A nanobody against a TetR family regulator

The starting design is a 123-residue nanobody that lies across a mostly helical surface of its target, a TetR family transcriptional regulator from Actinomycetes. Every structure and outcome here comes from computational prediction, with no assay behind it.

Target sequence: MALLWGIDERAKRGPKPGISVDRIVFTAIGIADAEGLEAVSMRKIAGHLGVGTMSLYRHVPGKAELLDLMLDGVGSIEPEDAEHLRSQPTWRDRMRELAHSFWEHYLAHPWLLHVDQGRPVLGPNGLDSFELALSVFDGLLLTDQEKVGFITSLDSTAAGLARVHVNAKQAEARTGISDQEFWEAQSPALESAMESGRYPRIASLADDSFSALDEETFTFAMDRMLDGLEVLIEHRRKTGWTPPPAGARVFDEECREGETV

Starting nanobody, numbered sequentially: QVQLQESGGGLVQAGGSLRLSCTTSGLILEKYALSWFRQAPGEEREFVGAILGGSSVTDYADSVKGRFTISRDNAKNTFYLQMNSLKTEDTAVYYCAAARKEPWSPDGPYDYWGQGTQVTVSS

Predicted complex (target, then binder):
């Protein structure tokens, strides 16, 4: 916690050395982006910074603390990017920008797709990012639980589809065989199964059904999630629904009464 | 043929703002750490800040934190240094530079450099 908030850095005495926590983290993220998280080591970072390994340990005590700092570091937001998001004309446009930023985030830092973030460590960049994401819901007729759940759902969808996209690209780079070539080579083995009548839905799929598991698939999924959210908000507006008081965690049963499917 | 070219330098009063641009050609910005340096008369060249290409991850020298911001526009192959709350101590020739993310160091070596642009902050 103290390292994430920069407390130790401000308490240091004397002239600054040629390194800082921020510089160590910047370097570590660069290595992870280029070579993957397993390439990140204190020795490699020290080599890149032109310092001894012991100098790094004075700033970051271990690899676990470094990973926490890296996870928060990739959440940094430039003021101009935040203003761009806020400047979008509608809540739906702002939500699209937010969702797109999640997708780009995972493509820029593919190592994030393989890190357990079940219990994220909250640093200043993570809090700033979450605060910005929550601001997209200003004025919308949603509970706090629904806002958080929707952000989480968007993020999970982006991560899941980005992982598929990244894995396919990595497989092509490793083998020299495109996705299309890989699946075409298996086509003869599958034809007997498809002719069996056992798999009528699979057999009816167009040849290119699997060729677009990428940003287009994410955009399609995201737009459908936004369509559903819009229906809920409009229903509540028409029926005079009001959110529970601040700090209440009571589930609202009102929407279920009118629901048919 | 990689080229980096700074623009936007000039004369500005203390407390003012200035935005520098580094236009690149021959680079895929996403593969580079993109940096700004400065050199005052009679001084050694000093790291100002950097951004990892393809992201918003930044690092700044202590002397400029909170006042200077680096950003990029991949469509224009350009990255920027927004300088706010300028001080007379910020007077220098400013250089943009690029290094592959691996091996990268804030202090160098950098693969490519611009020619420099003068920034003068008057009292």
């Amino acid at each position: 916690m103290a390292l994430l908030w920069g407390i130790d850095e401000r308490a240091k005495r004397g002239p600054k050395p040629g390194i800082s926590v921020d510089r160590i983290v910047f370097t570590a993220i660069g290595i992870a982006d280029a070579e993957g998280l397993e390439a990140v080591s204190m020795r490699k970072i020290a080599g890149h910074l032109g310092v001894g390994t012991m100098s790094l340990y004075r700033h970051v005590p271990g690899k676990a603390e470094l990973l926490d700092l890296m996870l928060d570091g990739v959440g940094s937001i430039e003021p101009e990017d935040a203003e761009h998001l806020r400047s979008q004309p509608t809540w739906r446009d702002r939500m699209r920008e937010l969702a797109h930023s999640f997708w780009e985030h995972y493509l820029a830092h593919p190592w994030l797709l393989h890190v357990d973030q079940g219990r994220p460590v909250l640093g200043p960049n993570g809090l700033d990012s979450f605060e910005l994401a929550l601001s997209v819901f200003d004025g919308l007729l949603l509970t706090d639980q629904e806002k958080v759940g929707f952000i989480t759902s968007l993020d999970s969808t982006a991560a899941g589809l980005a992982r598929v996209h990244v894995n396919a690209k990595q497989a092509e780079a490793r083998t020299g065989i495109s996705d299309q070539e890989f699946w075409e080579a298996q086509s003869p083995a599958l034809e007997s199964a498809m002719e069996s009548g056992r798999y009528p839905r699979i057999a009816s799929l167009a040849d290119d059904s699997f060729s677009a598991l990428d940003e287009e698939t994410f955009t399609f999924a995201m737009d459908r999630m936004l369509d559903g959210l819009e229906v809920l908000i409009e229903h509540r507006r028409k029926t005079g629904w009001t959110p529970p008081p601040a700090g209440a965690r009571v589930f609202d049963e009102e929407c279920r009464e009118g629901e048919t499917v | 043929q990689v080229q980096l070219q700074e623009s936007g330098g000039g004369l500005v009063q203390a407390g003012g703002s200035l935005r520098l641009s580094c236009t690149t050609s021959g680079l895929i910005l996403e593969k580079y750490a993109l940096s700004w340096f400065r050199q005052a008369p009679g001084e050694e060249r000093e790291f100002v800040g950097a951004i990892l290409g393809g992201s918003s991850v930044t690092d700044y020298a202590d002397s400029v934190k909170g006042r200077f911001t680096i950003s990029r526009d991949n469509a224009k192959n350009t990255f920027y240094l927004q300088m706010n709350s300028l001080k007379t101590e910020d007077t220098a020739v400013y250089y943009c530079a690029a290094a592959r993310k691996e091996p990268w160091s804030p202090d160098g070596p950098y693969d490519y450099w611009g020619q420099g642009t003068q920034v003068t902050v008057s009292s």

In CDR2, the binder's Ala50 and Leu52 rest against target Phe26, while its Asp59 and framework Lys65 form salt bridges with target Arg23 and Asp22. In CDR3, binder Lys101 pairs with target Asp33, and Trp104 covers target Phe26 and Thr27. Each trial mutates the binder and is compared with the incumbent, the best design so far.

Trial 1. What do A50Y, L52T and D59E do in CDR2?

Result: The variant is predicted to bind more weakly and is dropped. It cannot be placed confidently, so its contacts are unknown. Tyrosine may crowd target Phe26, threonine offers less nonpolar surface than leucine, and glutamate changes the reach of the charge that meets target Arg23.

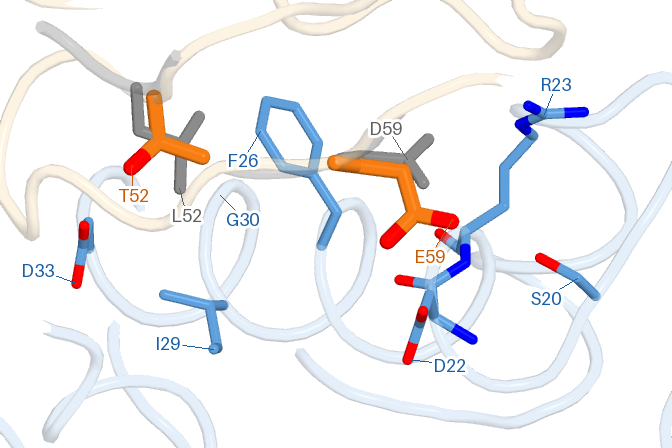
D59E and L52T overlaid on the earlier pose near target Arg23 and Phe26, with old side chains gray, new ones orange and target residues blue. The close-ups each come from a single predicted structure, whose polar contacts are dashed; only those that persist from model to model count as bonds in the text.

Trial 2. How do G54R, K101M and E102K fare?

Result: Predicted affinity is lower, so the starting design stays. No reliable pose emerges. The mutations put a large side chain beside target Ala108, remove the salt bridge to target Asp33 and reverse a charge near target Glu35, but their effects cannot be separated.

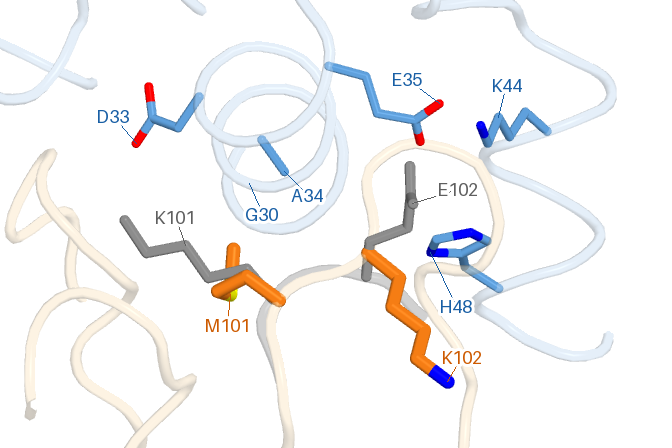
E102K and K101M overlaid on the earlier pose, with target Asp33 and Glu35.

Trial 3. What about S56R, K101M and W104Y?

Result: This design is predicted to bind much more tightly and becomes the incumbent. The pose shifts. Binder Arg56 forms a salt bridge with target Asp81, replacing serine's contacts with target Ser76 and Glu78. The binder's Met101 trades the bridge to target Asp33 for nonpolar contact with target Gly30, while its Tyr104 finds no stable partner. The new charge pair plausibly helps, though no mutation is tested alone.

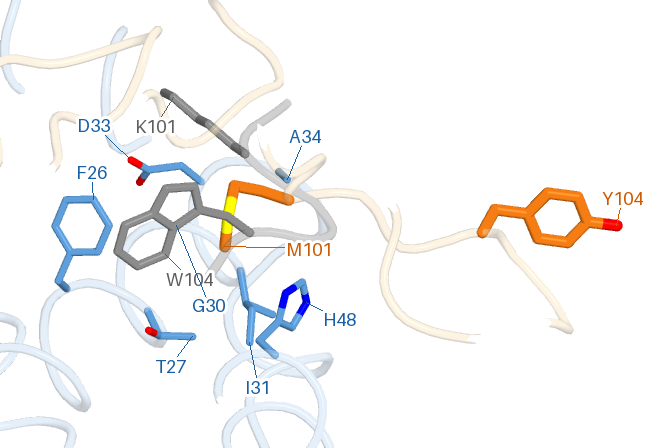
K101M and W104Y, with target Phe26, Gly30 and Asp33.

Trial 4. What follows from K31N, G54R and E102K?

Result: The set is computed to be strongly unfavorable and is discarded. Its pose is uncertain. Binder Lys31 had no lasting contact, and its Gly54 and Glu102 only grazed the target, so the old contacts explain little. The CDR2 loop may need glycine's flexibility.

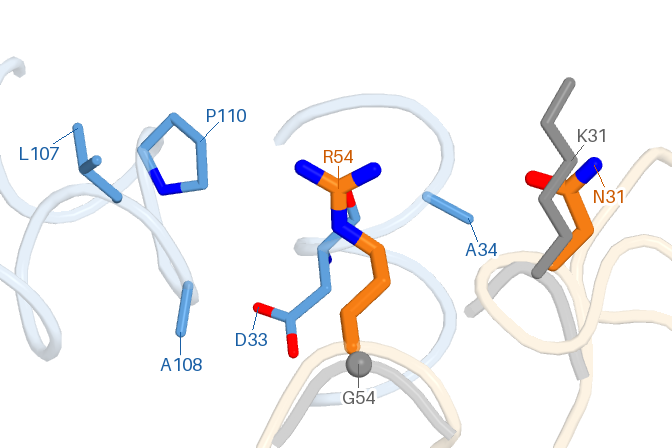
G54R and K31N, with target Asp33 and Ala108.

Trial 5. What happens in CDR3 with M101F, E102K and P103N?

Result: Predicted affinity is higher, and this is the new incumbent. Binder Phe101 spreads over target Thr27, Gly30, Ile31 and His48, a patch that seems to suit a large nonpolar group. The binder's Lys102 only brushes the target, and its Asn103 loses proline's contact with target Glu35. Binder Tyr104 now meets target Phe26, and both it and Ser105 hydrogen-bond to target His48, so the gain may belong to the whole loop.

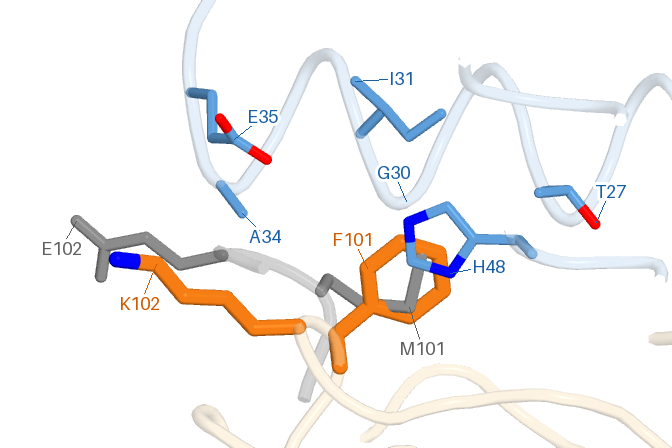
M101F and E102K, with target Thr27, Gly30, Ile31 and His48.

Trial 6. What is the effect of S55D, R56G and Y104L?

Result: They are predicted to destabilize the complex greatly, and the incumbent stands. There is no dependable pose. Glycine cannot keep the salt bridge to target Asp81, aspartate adds negative charge near an acidic region, and leucine removes an aromatic ring from target Phe26.

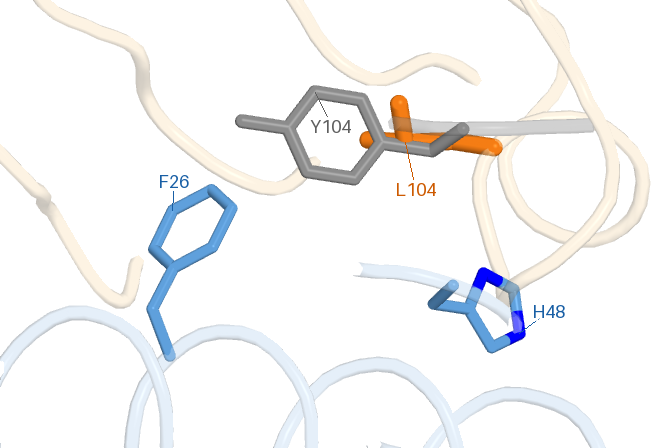
Y104L overlaid on the earlier pose, with target Phe26 and His48.

Trial 7. How does Y104L fare alongside I51Y and S55T?

Result: Predicted binding is far weaker, and the variant is set aside. Its placement is unresolved. Binder Arg56 is intact this time, which raises suspicion of the shared Y104L. However, Ile51 usually points into a nanobody's core, where tyrosine might not fit.

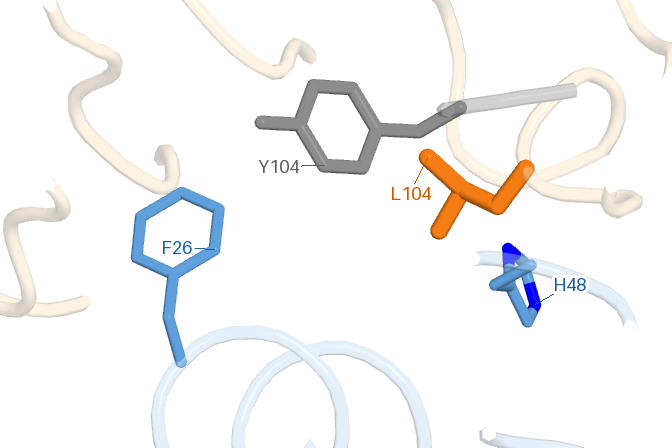
Y104L from this variant overlaid on the earlier pose, beside target Phe26 and His48.

Trial 8. What do L52Y, G54S and D59G bring?

Result: Predicted affinity falls sharply, so none is kept. In a shifted pose, binder Tyr52 hydrogen-bonds to the backbone of target Phe26 and Gly30 but gives up leucine's contact with target Ile29. The salt bridge to target Arg23 disappears, as do the CDR3 hydrogen bonds to target His48. The new bonds apparently do not make up for these losses.

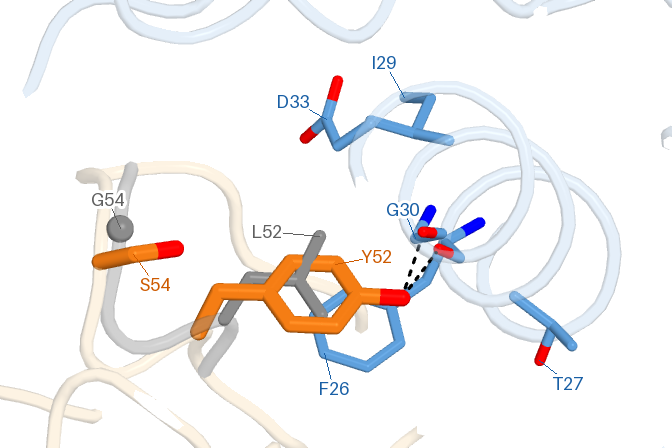
L52Y and G54S, with target Phe26, Ile29 and Gly30.

Trial 9. What comes of A50M, D59N and S105Q?

Result: This combination is computed to be highly unfavorable and is not carried forward. No trustworthy pose is found. Asparagine lacks the charge that paired with target Arg23, while methionine and glutamine may be too long for the spaces beside target Phe26 and His48.

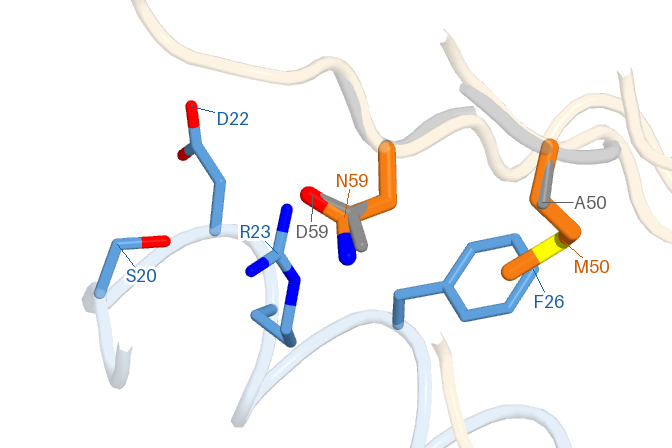
D59N and A50M overlaid on the earlier pose, with target Arg23 and Phe26.

Trial 10. How does CDR3 respond to F101Y, S105T and P106E?

Result: The variant is predicted to bind much more weakly, leaving the incumbent in place. Binder Tyr101 keeps target Gly30 and His48 but loses Thr27 and Ile31, perhaps because its hydroxyl suits that patch poorly. The loop's hydrogen bonds to target His48 vanish, along with proline's contacts with target Arg23 and Leu49.

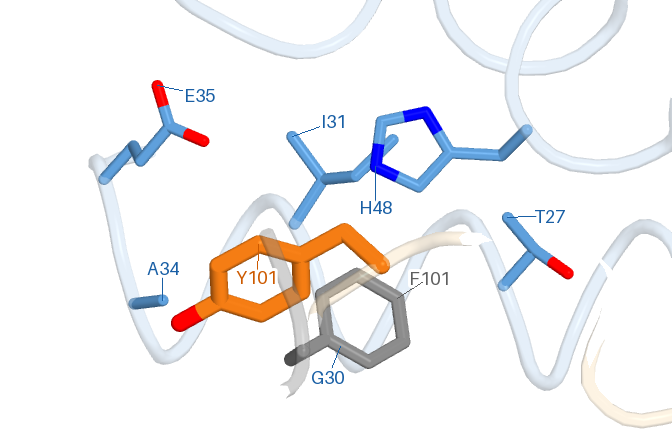
F101Y, with target Thr27, Gly30, Ile31 and His48.

Trial 11. What about I51V, D59E and F101L?

Result: Predicted affinity is much lower, and the mutations are dropped. Although each is conservative, the binder has no clear position. Glutamate may misplace the charge facing target Arg23, or branched leucine may fit poorly over target Gly30.

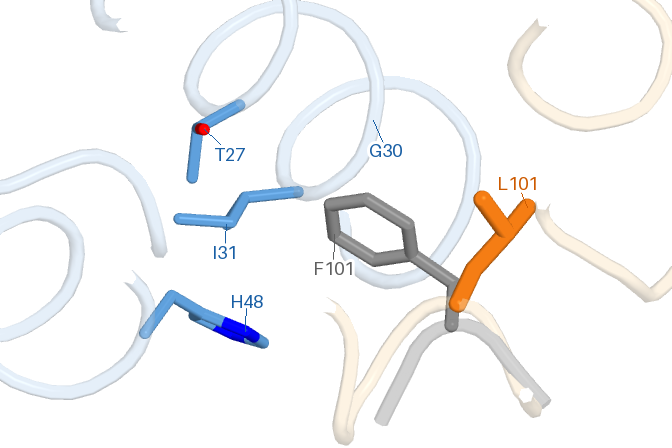
F101L overlaid on the earlier pose, with target Thr27, Gly30 and Ile31.

Trial 12. What changes with L52M, D59N and F101I?

Result: The complex is predicted to be far less stable, so the incumbent remains. The pose is again unreliable. The charge facing target Arg23 is gone, and both side chains that met target Gly30 change shape. Any of these could be responsible.

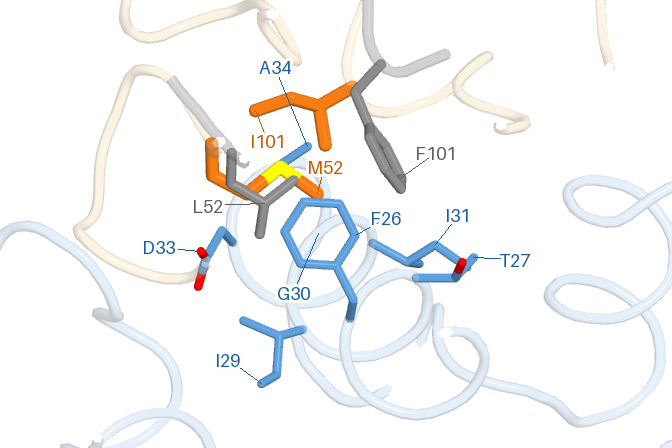
F101I and L52M, with target Phe26, Ile29 and Gly30.

Trial 13. What do F101M, K102E and Y110Q do?

Result: Predicted affinity is essentially unchanged, and the incumbent is retained. Binder Met101 lies over target Thr27, Gly30 and Ala34, suggesting that this patch does not require a ring. The binder's position 102 stays marginal with either charge, and its position 110 makes no lasting contact before or after.

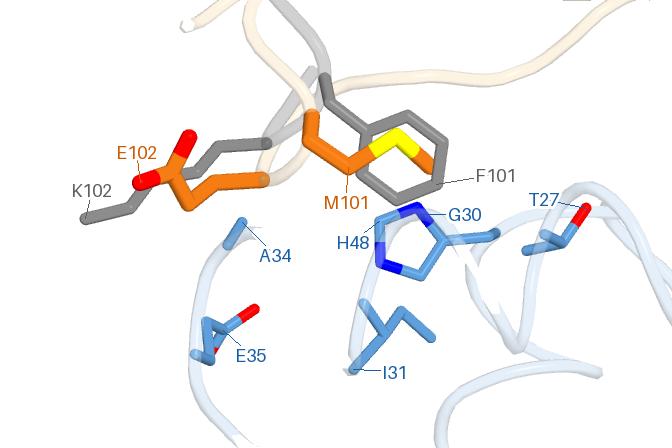
F101M and K102E, with target Thr27, Gly30, Ala34 and Glu35.

Trial 14. How do D59L, S105Y and P106E turn out?

Result: They are computed to be unfavorable and are not adopted. Binder Leu59 still touches target Arg23 and Phe26 but cannot form a salt bridge. Its Tyr105 and Glu106 lose their predecessors' hold on target His48, Arg23 and Leu49. A new hydrogen bond from binder Thr58 to target Glu78 seems insufficient to compensate.

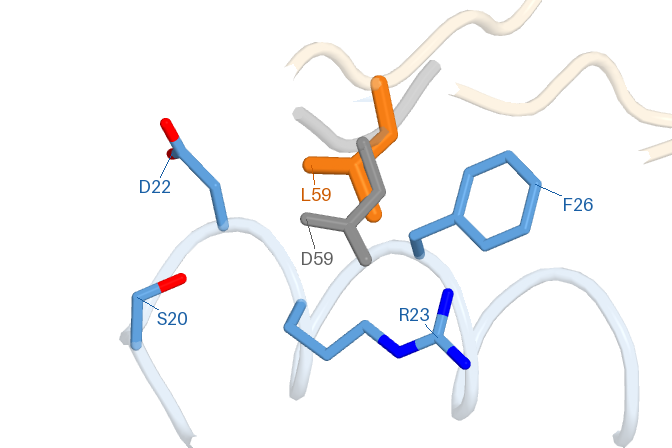
D59L, with target Asp22, Arg23 and Phe26.

Trial 15. What happens with A33V, F101M and D107N?

Result: This design is predicted to bind more tightly and takes over as incumbent. In CDR1, binder Val33 reaches target Phe26, which alanine did not steadily touch. Binder Met101 keeps phenylalanine's partners and adds target Ala34, while position 107 has no stable contact either way. Since F101M was part of a neutral set in trial 13, valine is a plausible source of the gain, though it is not isolated.

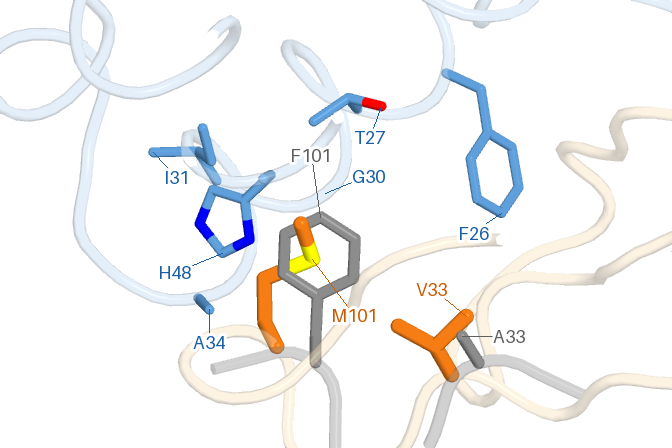
F101M and A33V, with target Phe26, Gly30, Ile31 and Ala34.

Trial 16. What follows from S55L, R56K and T58M in CDR2?

Result: Predicted binding is much weaker, and the incumbent holds. Binder Lys56 keeps a positive charge but leaves target Asp81 for a backbone hydrogen bond with target His48. Binder Leu55 lands on target Gly30, Ile31 and His48, the patch CDR3 had occupied, which suggests a substantially different pose. Binder Met58 has no stable partner.

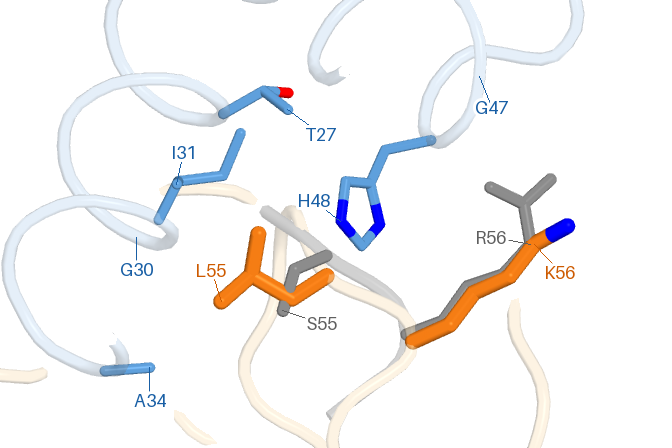
S55L and R56K, with the old binder overlaid on the new pose near target Gly30, Ile31 and His48.

Trial 17. What is the effect of I51F, T58S and D59K?

Result: They are predicted to destabilize the complex severely and are discarded. No convincing pose is found. Lysine puts a positive charge where aspartate paired with target Arg23, making repulsion a likely contributor. The other two positions had only slight contact with the target.

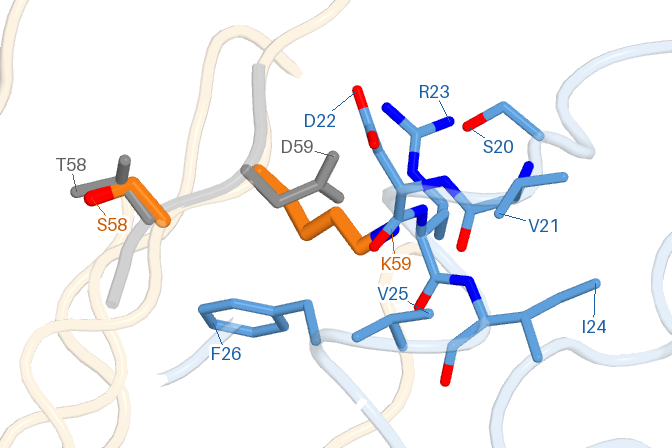
D59K and T58S overlaid on the earlier pose, with target Asp22, Arg23 and Phe26.

The best design overall is the one from trial 15. It carries A33V, S56R, K101M, E102K, P103N, W104Y and D107N, has a confidently modelled interface, and is predicted to bind far more tightly than the start.

Final sequence: QVQLQESGGGLVQAGGSLRLSCTTSGLILEKYVLSWFRQAPGEEREFVGAILGGSRVTDYADSVKGRFTISRDNAKNTFYLQMNSLKTEDTAVYYCAAARMKNYSPNGPYDYWGQGTQVTVSS

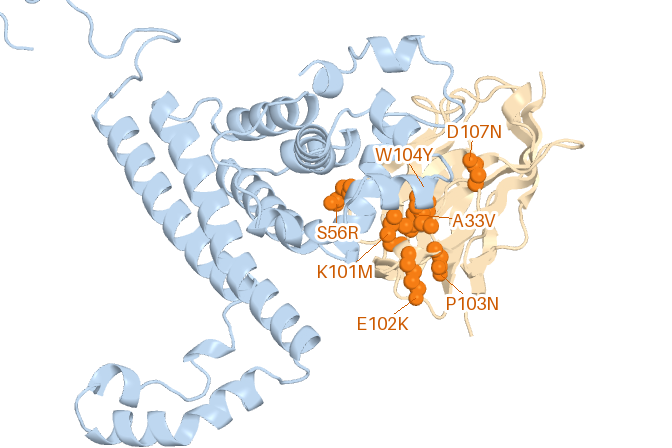
The final complex, with the target pale blue, the binder pale orange and side chains that differ from the start as orange spheres.

The predictions favor a nonpolar center flanked by matched charges. Target Phe26 is surrounded by the binder's compact Val33 and Ala50, aliphatic Leu52 and Val57, and aromatic Tyr104. The target patch around Thr27, Gly30 and Ile31 suits methionine or phenylalanine at binder position 101, whereas tyrosine, leucine and isoleucine appear there only in sets with lower predicted affinity.

Around that center, the favored binder pairs Arg56 with target Asp81, Asp59 with target Arg23, and Lys65 with target Asp22. Its Tyr104 and small, polar Ser105 hydrogen-bond to target His48, and its Pro106 rests against target Arg23 and Leu49.

The predictions discourage replacing binder Asp59, even with glutamate, as well as giving up Arg56 or enlarging binder residues 50, 54 and 105. Because mutations always came in groups, these warnings are inferences from recurring patterns.